Side-chain edits to an antibody Fv directed at a cupin protein

This site on a cupin type-2 domain-containing protein poses a mixed chemical problem: its loops and strands set nonpolar side chains beside acids, bases and exposed backbone. A binder must cover the former without stranding polar groups away from water. All structures and binding outcomes described here are computed rather than measured.

Target sequence: MSSKFPPVVTRLPQADIPLQGVTAYLSQGKDQQIIFMEFAEEIDLPEHAHKAQWGFVIEGRLDFKIGDAELRTYRKGDYYFIPEGVKHTGRIYAGLMVMDHFDQPDRYGVKKS

Starting Fv: VH: EVQLVESGGGLVQPGGSLRLSCAASGFTFSGYHMHWVRQATGKGLEWVSGIEEDGITDYPDSVKGRFTISRENAKNSLYLQMNSLRAGDTAVYYCARDNGPGPNPFSSIGVWGQGTTVTVSS VL: DIQMTQSPSTLSASVGDRVTITCRASQSVRKFLAWYQQKPGKAPKLLIYKASTLESGVPSRFSGSGSGTEFTLTISSLQPDDFATYYCKQRFSGHTFGQGTKVEIK

The two are predicted to dock like this:
């Protein structure tokens, strides 16, 4: 099935994310990546950390526990910021659409073919 | 074939320092989360450090502040700097790699080296 | 740190037996649990990750189940090659191994 993102997004290269039910479109910058993601399935995320992440919920629900903060639910129109090196975990619910900015040029690779 | 080869083990006195090295081959080293895992003779396994492809590190409390993991992607090499060594650090130290490239939240340690022995004794 | 406790510590079994090893976490690790096999003088070998996903090349007699705080490794029909020590490991927060379960010939 086609993506719920518009053609200006879907013509971007797809990110190589090894998760079932995830479709992601990558806008590659010099020192950052912007990733548009949609999720067909519920996904649990283990505790992890990386360079800084800033993101928006376009549709659906995301639960994040960021550092020492309480677990929070993020819905359409909400945004979140995860500082570099801050451990976070969460749960992605089926139907989630997000746009994430990563303060690194190499968070994800491009899916081949 | 995927290979991980550890070196740098040896005998060291308590309070001393030692640097372990791991040479990687047969895969794109820069794309994988790497680890050090140790095992004392006749004992269980203990994870002692991890480093992500982007350089973010993690340690258990038992070695935090004493051990430093690092990587040189251009040389396909992983390192463990061990300072303030104690008798309890005596073990075989394994270099290890996740079974899939990062960032994959479902991968687990899946490729292991042969180990190098560290003995901390007076 | 999340503590991982295996049961039993030692298990005696015969070729052909069904073997069950359990692993309990001190807090939920969801499904971020792996099982390893280790023979004397060798590095560990990954058997199962994500609680129930079989690693490539591992015989189908091995299976894993569970989520949250309780997990089980099952060997449906024990073979001579399966006498070894088995470890569980969580990766939800850091990495923690269980203390191991030695499977010995009866």
């Amino acid at each position: 099935m086609s993506s719920k993102f518009p053609p200006v997004v879907t013509r971007l290269p797809q990110a190589d994310i090894p998760l079932q039910g995830v479709t992601a479109y990558l806008s590659q910058g010099k020192d950052q990546q912007i990733i548009f993601m949609e999720f067909a399935e519920e996904i649990d995320l283990p505790e992890h950390a990386h360079k800084a992440q800033w993101g928006f919920v376009i549709e659906g629900r995301l639960d994040f526990k960021i550092g020492d903060a309480e677990l929070r639910t993020y819905r359409k129109g909400d945004y979140y910021f995860i500082p570099e090196g801050v451990k976070h975990t969460g749960r992605i619910y089926a139907g989630l659409m997000v746009m994430d900015h990563f303060d690194q040029p190499d968070r994800y690779g491009v899916k081949k073919s | 074939e995927v290979q991980l080869v550890e070196s740098g083990g040896g005998l060291v006195q308590p309070g001393g320092s030692l640097r372990l090295s791991c040479a990687a081959s047969g895969f794109t080293f820069s794309g994988y989360h790497m680890h050090w895992v140790r095992q004392a003779t006749g004992k269980g396994l203990e994870w002692v450090s991890g480093i992500e492809e982007d350089g973010i590190t993690d340690y258990p409390d038992s070695v935090k502040g004493r051990f430093t993991i690092s990587r040189e992607n251009a040389k396909n090499s992983l390192y463990l700097q061990m300072n303030s060594l104690r008798a309890g650090d005596t073990a075989v130290y394994y270099c290890a790699r996740d079974n899939g490239p990062g960032p994959n939240p479902f991968s687990s340690i899946g490729v292991w080296g042969q180990g190098t022995t560290v003995t901390v004794s007076s | 740190d999340i503590q991982m406790t295996q049961s039993p510590s030692t298990l005696s079994a015969s070729v052909g037996d069904r073997v069950t090893i359990t692993c309990r976490a001190s807090q939920s690790v969801r499904k971020f649990l792996a099982w390893y096999q280790q023979k004397p003088g060798k590095a560990p070998k990954l058997l199962i990750y994500k609680a129930s996903t079989l690693e490539s090349g591992v015989p189908s007699r091995f299976s894993g189940s569970g989520s949250g705080t309780e997990f089980t490794l099952t060997i449906s029909s024990l073979q001579p090659d399966d006498f070894a020590t088995y470890y569980c490991k969580q990766r939800f927060s850091g990495h923690t191994f269980g203390q191991g379960t030695k499977v010995e010939i009866k």

Residues are numbered sequentially along each chain, not by an antibody convention. The starting Fv is the current lead at the outset.

The first variant combines heavy-chain D54S and light-chain K31Q. Asp54 grazes target His50, Lys51 and Gln104, while Lys31 has no lasting contact. Affinity is estimated to be close to that of the current lead, which is retained. Ser54 rests against target Lys51, Gln31 brushes target Asp44, and heavy-chain Glu52 and Glu53 gain polar contacts, apparently without net benefit.

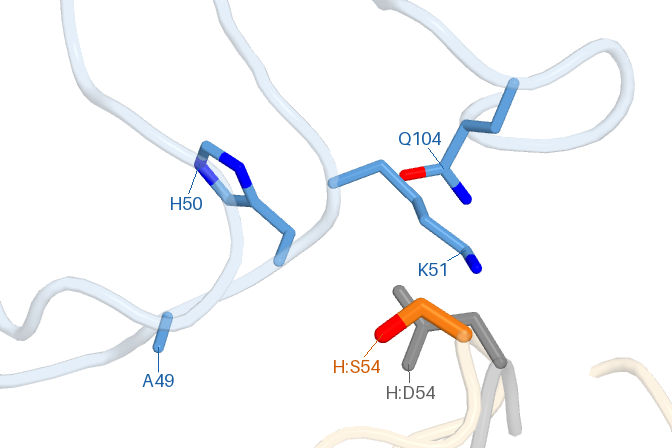
Heavy-chain D54S (old side chain gray, new orange) with target Ala49, His50, Lys51 and Gln104 (blue). These views use one predicted model apiece and draw its polar contacts as dashes; the text follows the consensus of the predictions, so the two can differ.

Heavy-chain D54E and D58S come with light-chain F32G. Beyond the marginal Asp54, these replace Asp58, salt-bridged to target Lys87, and Phe32, which covers target Asp44, Leu45 and Pro46. Predicted affinity falls sharply, and the edits are dropped. The variant cannot be placed reliably, so blaming the lost ring or salt bridge is conjecture.

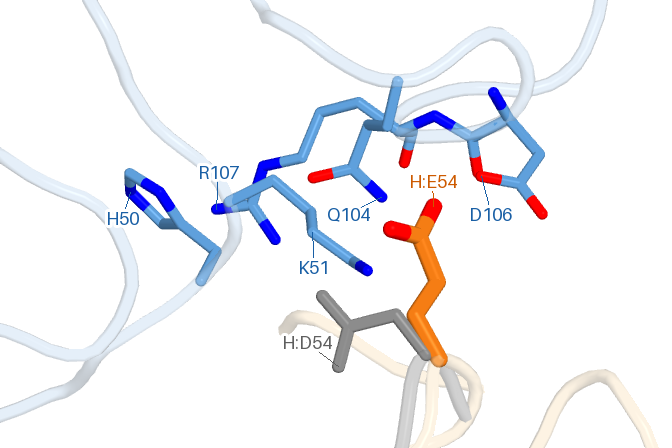
Heavy-chain D54E, superimposed on the earlier pose, with target His50, Lys51 and Gln104.

Another variant pairs heavy-chain D54E with light-chain F32L, replacing the same aspartate and ring. Against the current lead, it likely loses heavily on binding and is discarded. Again no dependable pose emerges. Leucine may be a poor substitute for the flat ring, although D54E could contribute to both losses.

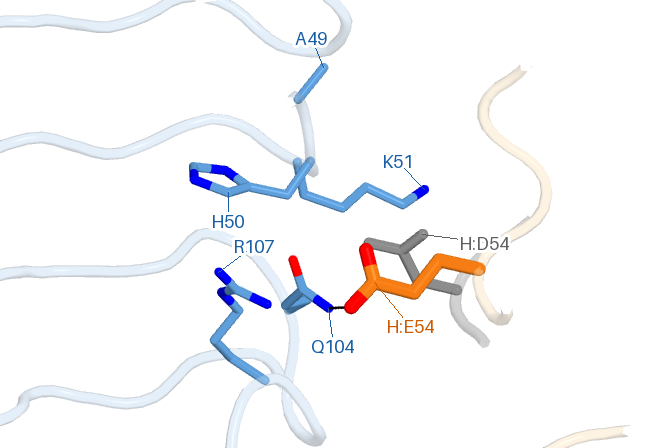
Heavy-chain D54E with target Ala49, His50, Lys51 and Gln104.

Heavy-chain E52Y and F106L replace a glutamate that skims target Ala49 and a phenylalanine lying against target Leu19 and Ile43. Affinity will probably increase, and both edits enter the current lead. Tyr52 contacts target His48 and Ala49 and hydrogen-bonds to the latter's backbone, while Leu106 keeps target Leu19. Heavy-chain Glu53 gains a salt bridge to target Arg107. The tyrosine's added contacts plausibly help, but neither edit is isolated.

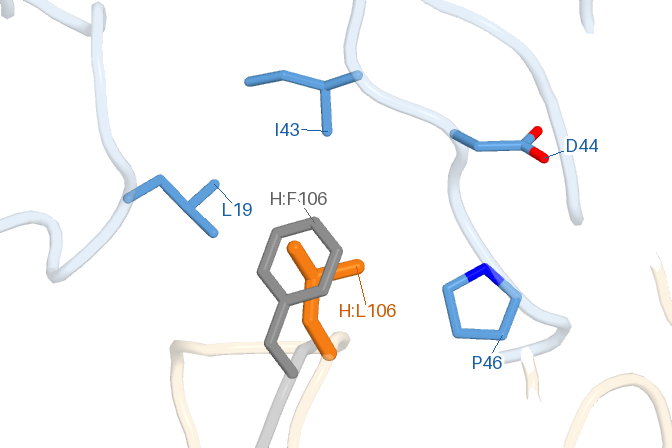
Heavy-chain F106L with target Leu19, Ile43 and Pro46.

Heavy-chain I56V shortens a side chain touching target His50, Glu84 and Gly85. Binding is presumably reduced, so isoleucine stays. Valine meets target Ala49 and His50 but misses Glu84 and Gly85, suggesting that the extra carbon helps span the two loops.

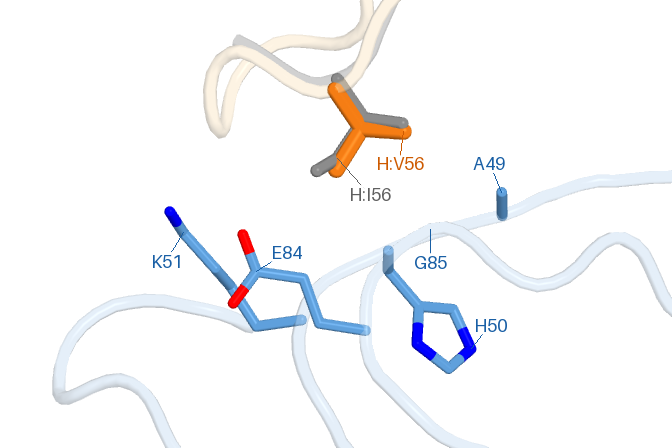
Heavy-chain I56V with target His50, Glu84 and Gly85.

Heavy-chain N104L replaces an amide resting on target Pro18. The binder's modelled hold is essentially unchanged, and Asn104 is kept. Leucine contacts target Leu19 instead, and neighbouring residues add contacts, perhaps only offsetting the one surrendered.

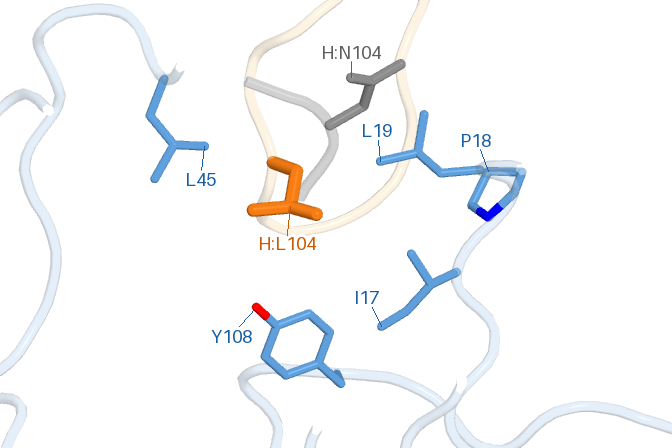
Heavy-chain N104L with target Pro18 and Leu19.

Heavy-chain D54R, N104Q and L106M follow. In the current lead, Asp54 hydrogen-bonds to the backbone of target Lys51, Asn104 meets target Pro18, and Leu106 meets target Leu19. Affinity is estimated to be lower, and none is adopted. Arg54 pairs with target Asp106, Gln104 keeps its partner, and Met106 adds target Pro46. Losing the backbone bond and the heavy-chain Glu53 salt bridge may outweigh these gains.

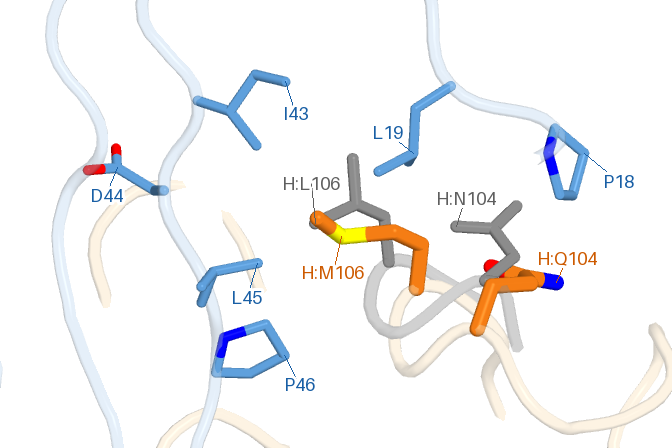
Heavy-chain L106M and N104Q with target Pro18, Leu19 and Pro46.

Heavy-chain P103A and light-chain R91L alter residues lying against target Tyr108 and Pro46, respectively. Predicted affinity falls, and the current lead stands. Ala103 keeps its contact, whereas Leu91 scarcely reaches target Pro46. Either thinner packing or a loop loosened by losing proline could be responsible.

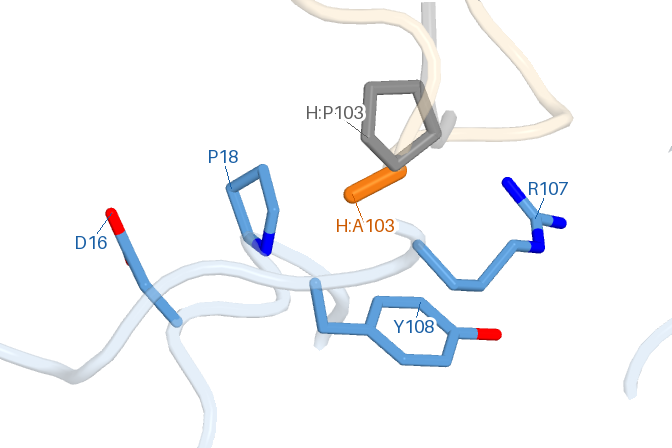
Heavy-chain P103A with target Pro18, Arg107 and Tyr108.

Heavy-chain G100E accompanies light-chain R91H and S93I. Gly100 has no persistent contact, Arg91 touches target Pro46, and Ser93 hydrogen-bonds to target Glu47. The variant likely wins on binding and becomes the current lead. Glu100 stays unengaged, His91 preserves the proline contact, and Ile93 lies across target Glu47 and Thr89. Light-chain Gly94 gains a backbone hydrogen bond to target Glu47, while light-chain Arg30 loses its bond to target Gly90. Nonpolar cover and the new bond may explain the gain, though no single edit can be credited.

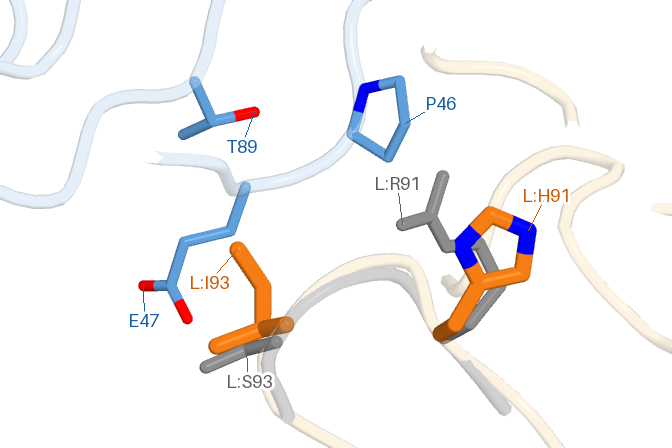
Light-chain S93I and R91H with target Pro46, Glu47 and Thr89.

Heavy-chain D58Y joins light-chain R30Y and F32A. Asp58 and Arg30 form salt bridges with target Lys87 and Asp44, respectively, and Phe32 covers target Asp44 and Pro46. Affinity will probably decrease greatly, and the variant is set aside. Both bridges vanish, and Ala32 hardly reaches target Pro46. Lost charge pairing and lost packing are both plausible causes.

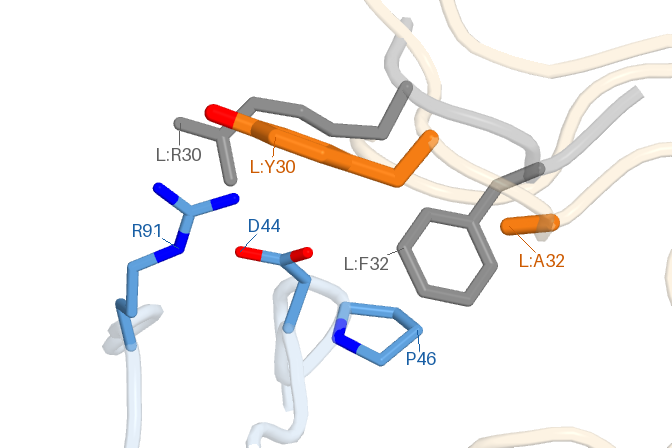
Light-chain R30Y and F32A with target Asp44, Pro46 and Arg91.

Heavy-chain Y52F is combined with light-chain H91N and G94A. The outgoing residues engage target His48 and Ala49, Pro46, and Glu47, respectively. Binding is presumably much reduced, and the edits are not kept. Phe52 lacks the hydroxyl for bonding to target Ala49, and Asn91 only grazes target Pro46. Ala94 retains its backbone bond, but light-chain Ile93 leaves target Thr89. Any of these losses may contribute.

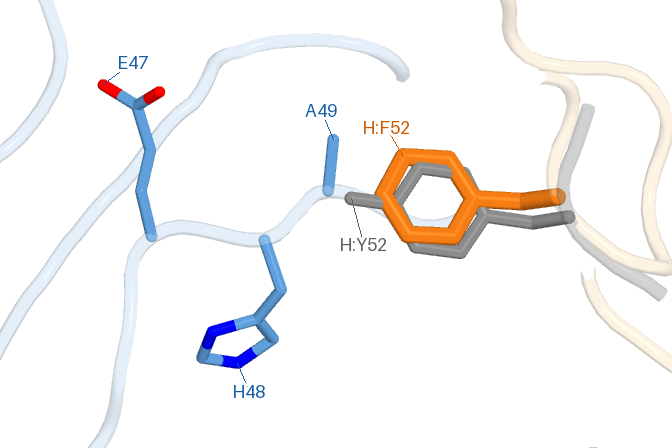
Heavy-chain Y52F with target Glu47, His48 and Ala49.

Heavy-chain H33M changes a residue with no sustained target contact. The predicted hold tightens, and the edit joins the current lead. Met33 is likewise unengaged, while heavy-chain Pro103 now meets target Arg107 and heavy-chain Asp58 nears the like-charged target Glu47. The contacts do not clearly explain the gain, which may be indirect.

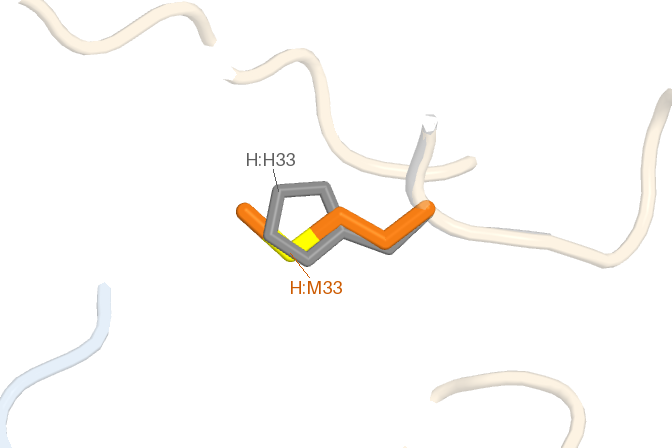
Heavy-chain H33M, with no target residue near enough to draw.

Light-chain G94H adds a side chain where the backbone bonds to target Glu47. Affinity is estimated to be far lower, so glycine stays. That bond disappears, as do the contact of light-chain His91 with target Pro46 and the bond from heavy-chain Asp54 to target Lys51. The loop may need glycine's small size or backbone freedom.

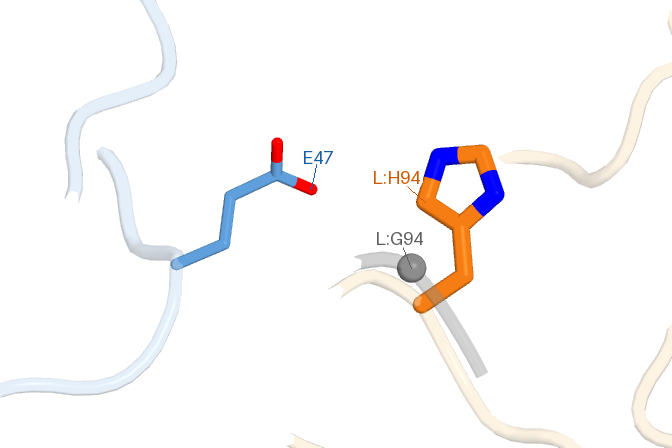
Light-chain G94H with target Glu47.

Heavy-chain I56R comes with light-chain R30N and I93Q. Ile56 spans target His50, Lys51, Glu84 and Gly85, Arg30 pairs with target Asp44, and Ile93 covers target Glu47 and Thr89. Predicted affinity falls steeply, and the current lead is retained. No trustworthy pose is available to explain the loss, though nonpolar packing and a salt bridge are both put at risk.

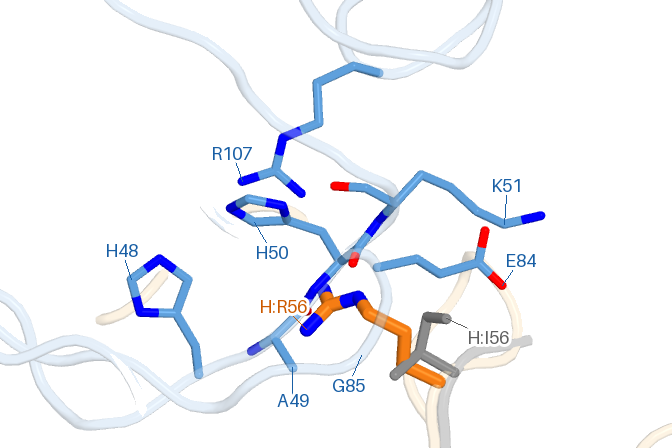
Heavy-chain I56R, superimposed on the earlier pose, with target His50, Lys51, Glu84 and Gly85.

The best design overall carries heavy-chain H33M, E52Y, G100E and F106L with light-chain R91H and S93I. Its interface is modelled with confidence, and it is predicted to bind far better than the starting Fv.

Final Fv: VH: EVQLVESGGGLVQPGGSLRLSCAASGFTFSGYMMHWVRQATGKGLEWVSGIYEDGITDYPDSVKGRFTISRENAKNSLYLQMNSLRAGDTAVYYCARDNEPGPNPLSSIGVWGQGTTVTVSS VL: DIQMTQSPSTLSASVGDRVTITCRASQSVRKFLAWYQQKPGKAPKLLIYKASTLESGVPSRFSGSGSGTEFTLTISSLQPDDFATYYCKQHFIGHTFGQGTKVEIK

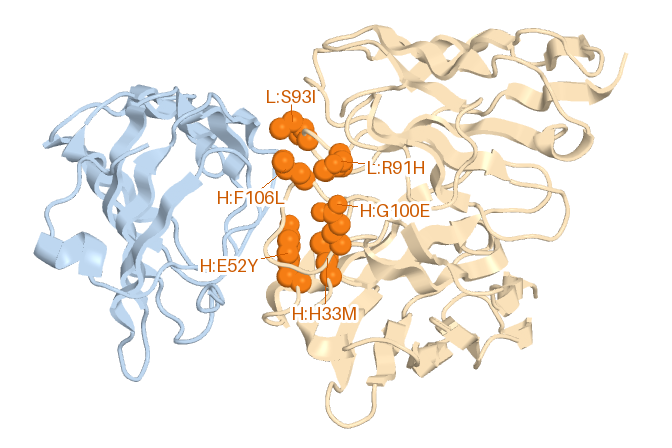
The final complex, with the target pale blue, the binder pale orange and side chains changed from the start as orange spheres.

The predictions favor a light chain that surrounds target Pro46 with rings at Phe32, His91 and Phe92, lays nonpolar Ile93 over target Thr89, and offers backbone hydrogen bonds to target Glu47. In the heavy chain, they favor Tyr52 and Asp54 bonding to target backbone, Ile56 spanning two loops, Pro103 against target Tyr108, Leu106 against target Leu19, and Met33 despite its lack of direct contact. Salt bridges from light-chain Arg30 to target Asp44 and heavy-chain Asp58 to target Lys87 complete the pattern.

Single edits support the preferences for heavy-chain Met33 and Ile56 and light-chain Gly94; the rest are inferred from combined edits or contacts alone. The predictions disfavor bulk at light-chain position 94 and shortening heavy-chain Ile56, and, less certainly, removing the light-chain Phe32 ring, the heavy-chain Tyr52 hydroxyl or either salt bridge.